The target was an HxlR family transcriptional regulator from Mycobacterium sp. 852002-50816_SCH5313054-b.

Target sequence: MALLDLLGRRWAMRVIWELRADELTFRQLQQRCSGVSASALNSRLRELREAGILGRGTDGYRLTEEGRSLLQAYEPLGRWAKRWARRQAGVAV

Starting design, an 86-residue minibinder: SEAKEMLEGFLETVEELKEAIEKASPEELEKAIALAIGVLLGLLLEFDMKFAPDPKAWDKYMPKALKAMKEFLEFVKREREKAAAQ

The predicted pose of the binder on its target:
Amino acid sequence: MALLDLLGRRWAMRVIWELRADELTFRQLQQRCSGVSASALNSRLRELREAGILGRGTDGYRLTEEGRSLLQAYEPLGRWAKRWARRQAGVAV
Amino acid sequence: SEAKEMLEGFLETVEELKEAIEKASPEELEKAIALAIGVLLGLLLEFDMKFAPDPKAWDKYMPKALKAMKEFLEFVKREREKAAAQ
């Protein structure tokens, strides 16, 4: 419940996605999230930090271990789901 | 509109995934649930990527997608409870 409400806030999932590879400063995130206001981005970052999904690193914001696990659930599960669907459809190897 | 079409596709996908979970054998139940949650989260990410910059589309359609996701998670909870009772 609380996690889904947070992920459903504008820009929340986008911020997590943009932090997938590197630490990013506030300005870099704002540039990557084209159209986000500083107020909205600041609120999202605070909410995601309070939820333990991101934190401050040496050079900007970074995903925590929990944030990386959430991000990895997106991608690997999507690929796993495609393979699983093929097995259910009886696709021969 | 594109946002409306994505919402409609999301809602249709929710119903298809519910059916798959209902038909899953007991040994496949948790795999079917994990698959469904991942598919729906991926669709929500795609919506966020496309429509976060468009507050009119977001405000009109994202709440409906989130409501459907919350209802889906309640459905999952009930399916797990049924399996545990057996």

All structures and binding outcomes here were computed with a model, and none was measured.

Design 1 applied Leu44Ala/Asp54Tyr/Lys56Glu to the starting sequence, the initial baseline. Scoring it suggested poorer binding to the target. Leu44, on the binder's second helix, had packed against the target's Met13, whereas Asp54, in the following loop, and Lys56, on the third helix, had no consistent contact with the target. The model could not place the variant with confidence. Shortening leucine to alanine removes much of a hydrophobic side chain, so lost packing was a plausible cause, but the swaps were not tested separately. The baseline was kept.

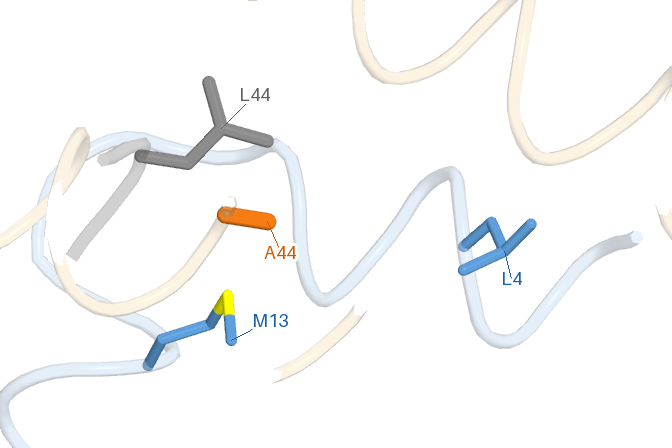
Leu44Ala near the target's Leu4 and Met13, with the old side chain in gray, the new one in orange and target residues in blue. In every panel, a dashed line is a polar contact in that particular model; only those that persist from model to model count as bonds in the text.

Design 2 made the single swap Val39Pro in the second helix. Benchmarked against the baseline, it ranked about equally for predicted binding. Valine had only grazed the target's Ala81. Proline packed against the target's Leu77, while the binder's Leu35 lost its contact with the target's Trp80. Proline usually strains a helix because it cannot donate a backbone hydrogen bond, yet no net cost appeared here, perhaps because one hydrophobic contact replaced another. The swap was not retained.

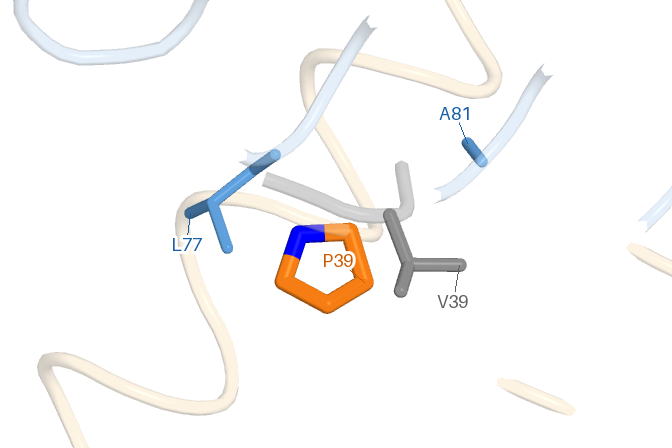
Val39Pro with the target's Leu77 and Ala81.

Design 3 introduced Ala52Tyr in the loop between the second and third helices. Per the model, this probably lowered affinity sharply. Ala52 had rested against the target's Trp11 and used its backbone to hydrogen bond with the target's Arg10. With tyrosine, no reliable complex was obtained. A backbone hydrogen bond requires the two chains to approach closely, and the likely inference was that a large aromatic ring did not fit at that distance. Alanine stayed.

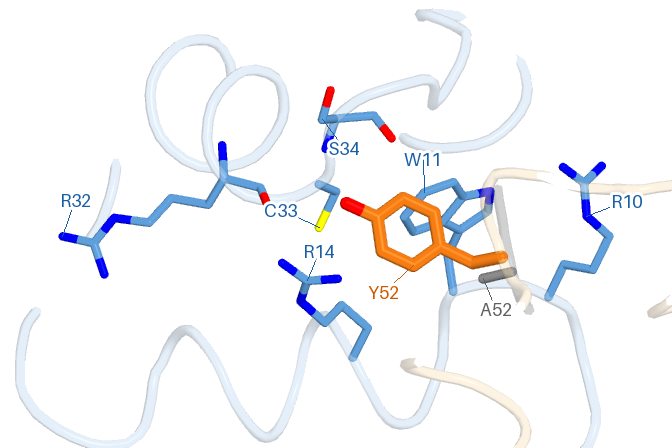
Ala52Tyr, laid onto the earlier design's pose, with the target's Arg10, Trp11, Arg14, Arg32, Cys33 and Ser34.

Design 4 carried Met49Gln, near the end of the second helix. It was flagged as probably binding far more loosely than the baseline. Met49 had packed against the target's Arg14, and the variant had no dependable placement on the target. Although arginine is charged at its tip, its hydrocarbon stem and flat guanidinium face can both support nonpolar packing. Glutamine is close to methionine in length but ends in a polar amide, which suggested that this position needed hydrophobic character as well as reach. The swap was discarded.

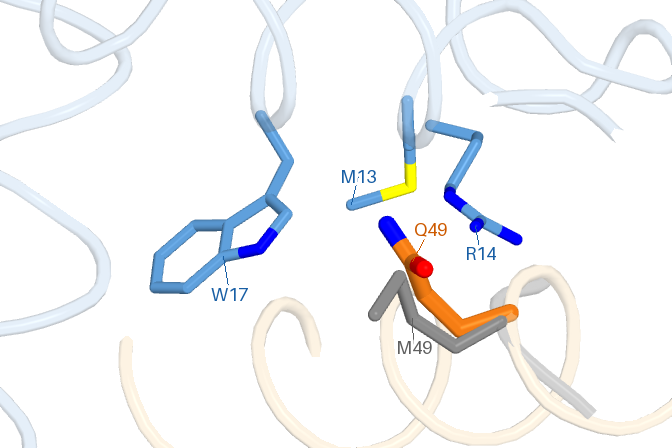
Met49Gln, laid onto the earlier design's pose, with the target's Met13, Arg14 and Trp17.

Design 5 combined Ala34Pro/Leu45Asn, both in the second helix. Its evaluation suggested essentially unchanged binding. Ala34 had brushed the target's Leu77, and proline made no lasting contact. Leu45 had packed against the target's Met13, Trp17 and Tyr74, of which the shorter asparagine kept Met13 and Tyr74. Elsewhere, the binder's Glu74 gained packing on the target's Met1, and the binder's Leu35 left the target's Trp80. Position 45 could apparently accept a polar side chain, at least in this combination. Neither swap was carried forward.

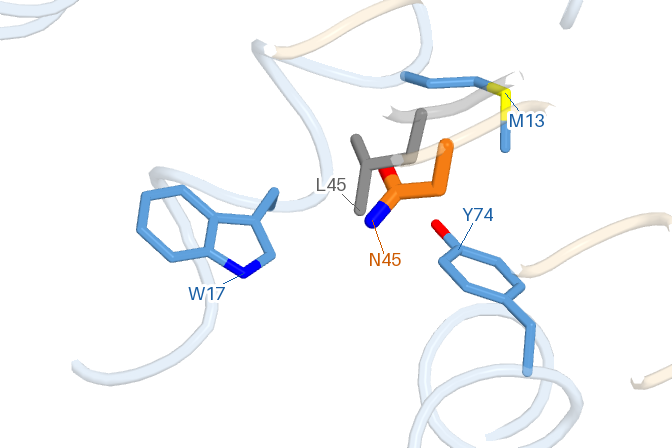
Leu45Asn with the target's Met13, Trp17 and Tyr74.

Design 6 tested Val39Gln. Set against the baseline, it ranked higher for predicted binding. Valine's faint contact with the target's Ala81 disappeared, and glutamine formed no steady contact in its place, so the contacts did not explain the gain. Glutamine suits a helix better than the beta-branched valine and is more comfortable in water, but these remained only possible reasons. This design became the baseline.

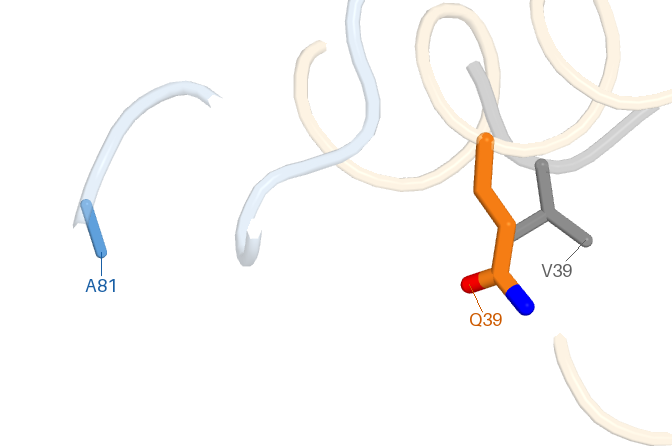
Val39Gln with the target's Ala81.

Design 7 added Gly42Tyr in the second helix. According to the model, it probably left affinity about where it was. Glycine had made only marginal contact with the target's Tyr74, and tyrosine merely skimmed the target's Tyr74 and Pro76. Meanwhile the binder's Leu41 lost its packing on the target's Ala73. There seemed to be room for a ring here, but added bulk without close packing brought no evident benefit. The baseline did not change.

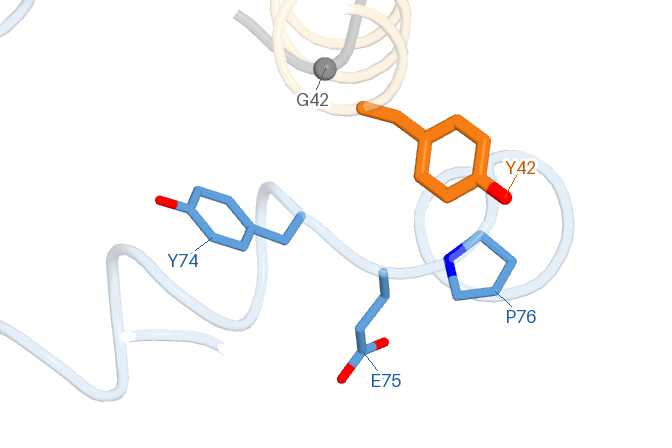
Gly42Tyr with the target's Tyr74, Glu75 and Pro76.

Design 8 made three conservative swaps, Leu45Met/Met69Leu/Leu73Ile. The prediction marked it as probably a looser binder than the baseline. Met45 kept leucine's partners, the target's Met13, Trp17 and Tyr74. On the third helix, Leu69 packed against the target's Leu4 as methionine had, while position 73 went from lightly touching the target's Met1 and Leu4 to lightly touching Leu4 alone. The clearer losses lay at unchanged binder residues: Leu41 no longer packed on the target's Ala73, nor Asp48 on the target's Trp11. Swaps among similar hydrophobic residues can shift neighbouring contacts, which may have happened here. All three were dropped.

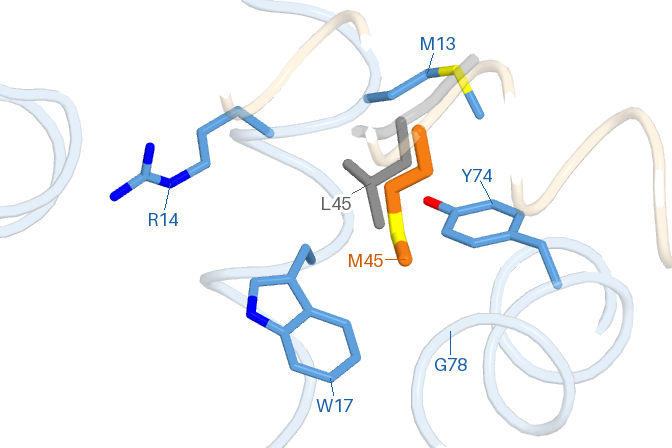
Leu45Met with the target's Met13, Arg14, Trp17, Tyr74 and Gly78.

Design 9 contained Leu45Met/Asp48Val/Met62Phe. Scoring this set suggested much poorer binding, and the model found no convincing arrangement of the complex. In the baseline, Asp48 on the second helix hydrogen bonded to the backbone of the target's Trp11 and Arg14 and packed against Trp11 and Met13. That stretch begins a target helix, where backbone NH groups typically lack partners and welcome a carboxylate. Valine cannot accept such bonds, making it the leading suspect. However, the design also altered the packing residue at 45 and enlarged Met62, which had just reached the target's Gly8, so the cause was not isolated. The baseline stood.

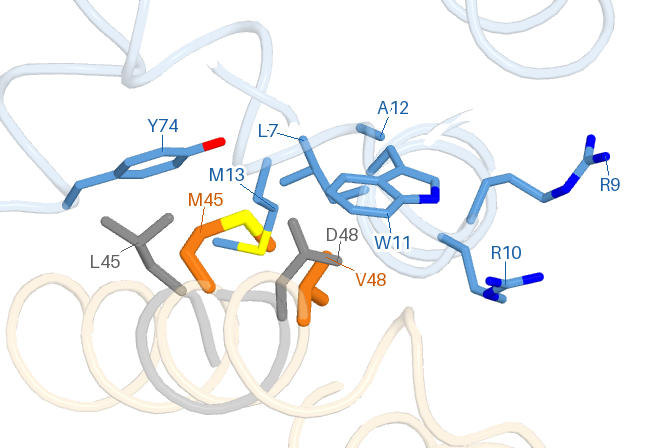
Asp48Val and Leu45Met, laid onto the earlier design's pose, with the target's Leu7, Arg9, Arg10, Trp11, Ala12, Met13 and Tyr74.

Design 10 paired Leu45Ile/Met69Arg. Compared with the baseline, it ranked far lower for predicted binding. Leu45 had lain against the target's Met13, Trp17 and Tyr74, and Met69 against the target's Leu4, but the variant could not be positioned reliably. Isoleucine branches closer to the backbone than leucine and may have fitted poorly, while arginine brought a charge to a hydrophobic contact. Either swap, or both, could have been responsible, and neither was kept.

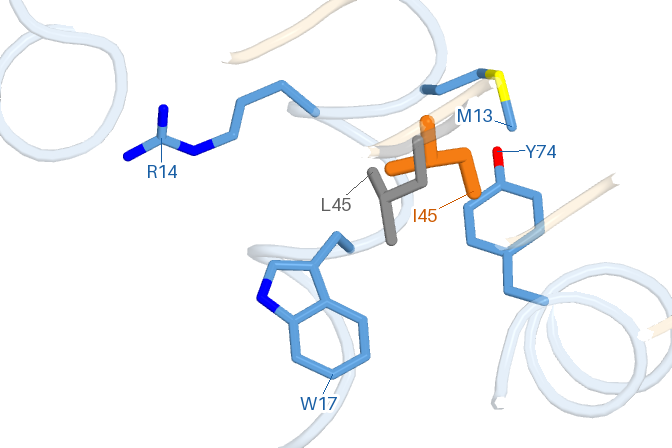
Leu45Ile, laid onto the earlier design's pose, with the target's Met13, Arg14, Trp17 and Tyr74.

Design 11 introduced Leu35Glu in the second helix. Per the model, it probably did not alter affinity. Leu35 had packed on the target's Trp80 in the starting design, but in the current baseline it had no persistent target contact, and glutamate had none either. Even a change from hydrophobic to charged can matter little when a side chain is not engaged with the target. Leucine was left in place.

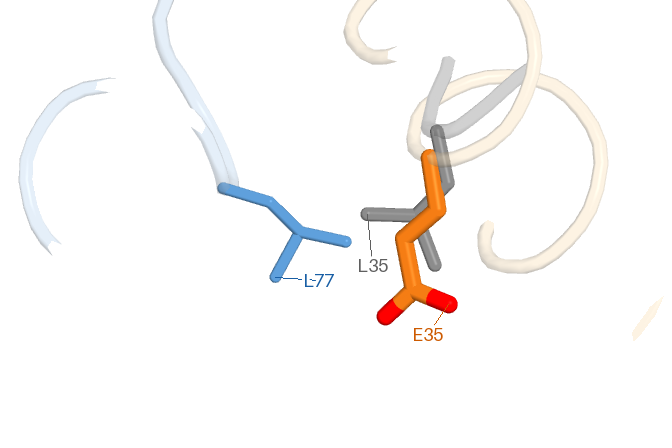
Leu35Glu with the target's Leu77.

Design 12 brought together Gly42Tyr/Ala52Ser/Trp58Phe. It was flagged as probably binding more tightly than the baseline. This time Tyr42 packed against the target's Tyr74. Ser52 preserved alanine's backbone hydrogen bond to the target's Arg10 and its packing on Trp11, and added a hydrogen bond to the backbone of Trp11. Serine is small enough for a close approach, yet offers a hydroxyl. On the third helix, Phe58 covered the target's Gly8, Arg9 and Arg10 as tryptophan had, and the binder's Met62 now packed on Gly8, possibly helped by the smaller ring nearby. Since Gly42Tyr alone had been neutral, the gain presumably needed at least one of the other swaps. All three entered the new baseline.

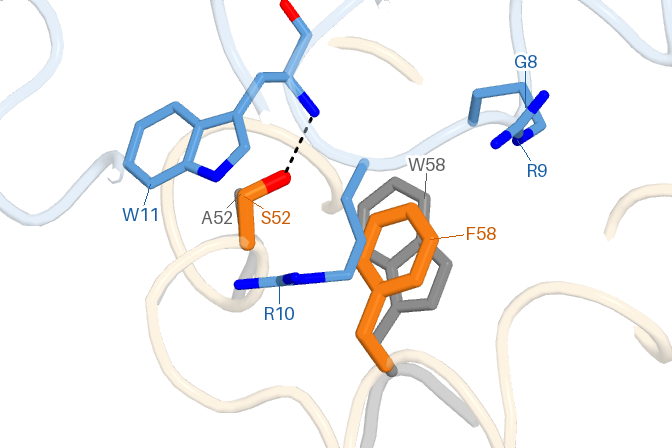
Trp58Phe and Ala52Ser with the target's Gly8, Arg9, Arg10 and Trp11.

Design 13 applied Leu45Gln/Met49Phe. Scoring the pair suggested better binding to the target. Gln45 gave up leucine's contact with the target's Trp17, kept the packing on Met13 and Tyr74, and formed a hydrogen bond to Tyr74. Glutamine can do both jobs because its methylene groups pack while its amide bonds. Phe49 lay against the target's Arg14 and Trp17, as methionine had in the baseline, and a flat aromatic ring is well suited to both arginine and tryptophan. Either change could have supplied the gain. Both were carried forward as the new baseline.

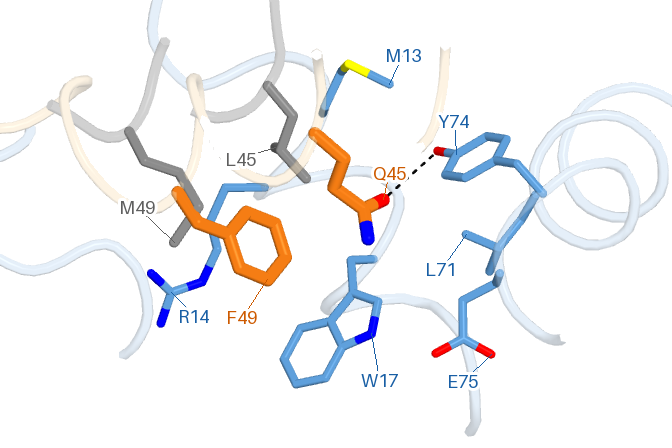
Leu45Gln and Met49Phe with the target's Met13, Arg14, Trp17, Leu71, Tyr74 and Glu75.

Design 14 carried Asp48Ser/Phe49Asn/Phe58Glu. Benchmarked against the baseline, it ranked far lower for predicted binding, with no trustworthy model of the complex. Serine removed the carboxylate that had bonded to the backbone of the target's Trp11 and Arg14. Asparagine replaced the ring on the target's Arg14 and Trp17, and glutamate replaced the ring over Gly8, Arg9 and Arg10. Polar side chains apparently could not substitute for this combination of anchoring and packing, although the share of each swap was unknown. The design was set aside.

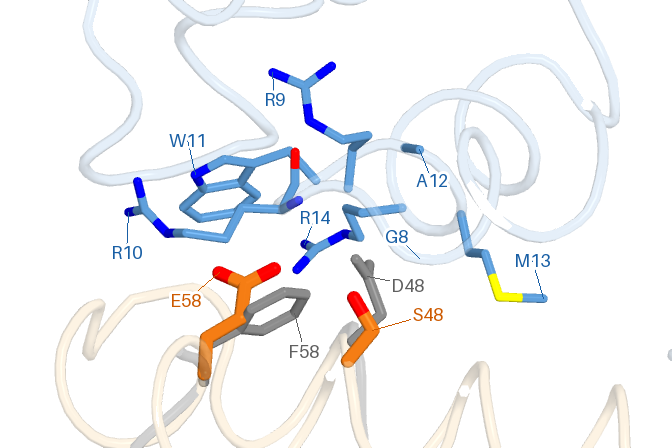
Asp48Ser and Phe58Glu, laid onto the earlier design's pose, with the target's Gly8, Arg9, Arg10, Trp11, Ala12, Met13 and Arg14.

Design 15 made the single swap Phe49Glu. In the model's estimate, it probably reduced affinity greatly. Phenylalanine's packing on the target's Arg14 and Trp17 gave way to glancing contacts with Arg14 and Lys82. An acid might seem a natural partner for these basic residues, but no salt bridge appeared. Together with Met49Gln, this result implied that nonpolar packing mattered more here than complementary charge. Phenylalanine was retained.

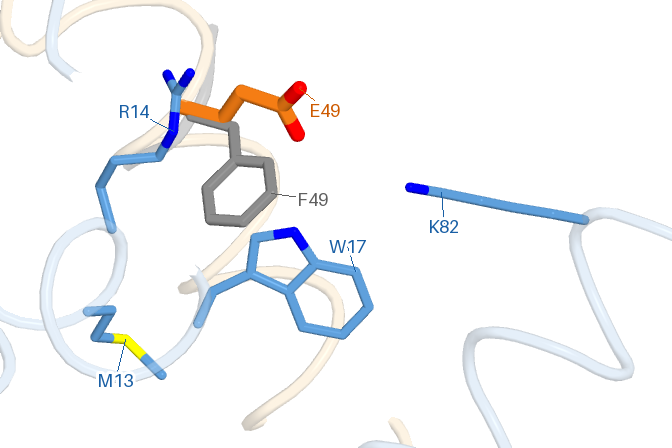
Phe49Glu with the target's Met13, Arg14, Trp17 and Lys82.

Design 16 tested Pro55Gly at the start of the third helix. It was flagged as probably indistinguishable from the baseline in binding. Proline had packed on the target's Arg10, which glycine only grazed, while the binder's Asp48 gained a hydrogen bond to the backbone of the target's Met13. The two changes may have offset each other, or the proline contact may have contributed little. The swap was not adopted.

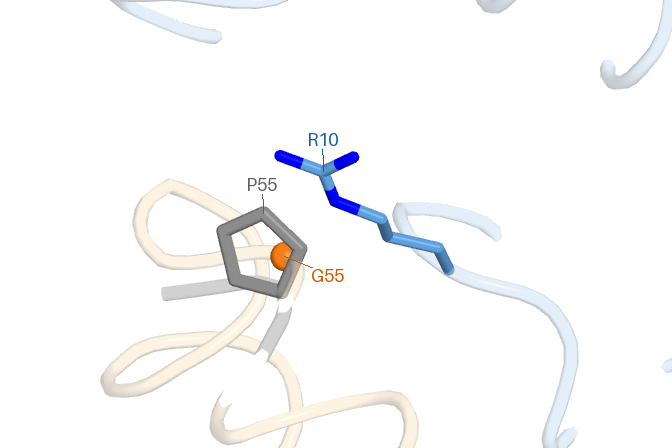
Pro55Gly with the target's Arg10.

The best design overall was design 13, which carried Val39Gln/Gly42Tyr/Leu45Gln/Met49Phe/Ala52Ser/Trp58Phe. It ranked far above the start for predicted binding, and its interface was modelled with confidence.

Final sequence: SEAKEMLEGFLETVEELKEAIEKASPEELEKAIALAIGQLLYLLQEFDFKFSPDPKAFDKYMPKALKAMKEFLEFVKREREKAAAQ

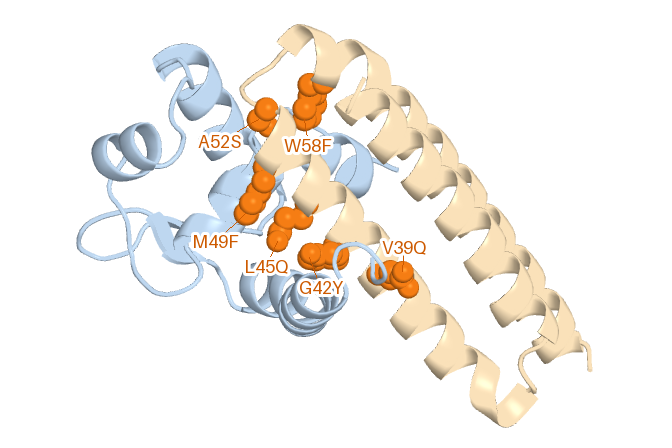
The whole final complex, with the target in pale blue, the binder in pale orange and the side chains that differ from the start as orange spheres.

The predictions favored a binder that fitted closely against the target's stretch from Gly8 to Trp17. Asp48 and a small residue at 52, serine in the best design, supplied hydrogen bonds to the target's backbone. Position 49 called for a large nonpolar side chain, such as methionine or phenylalanine, against Arg14 and Trp17, and an aromatic ring at 58 covered Gly8 through Arg10. Position 45 accepted leucine or an amide, with glutamine able to both pack on and hydrogen bond to the target's Tyr74.

Around this centre, the binder's Leu41 and Tyr42 also packed on Tyr74, and Glu46 formed a salt bridge with the target's Lys82. On the third helix, Met62, Leu66, Met69 and Leu73 made hydrophobic contacts along the target's Gly8, Leu4 and Met1, while Lys70 paired with the target's Asp5. Glutamine was preferred at 39 despite having no steady contact, and positions 35 and 55 tolerated the swaps tried. The clearest things to avoid were a bulky ring at 52 and a polar or acidic side chain at 49. Replacing Asp48, trimming Leu44 and putting a charge at 58 or 69 were also disfavored, though only in designs that carried other swaps as well.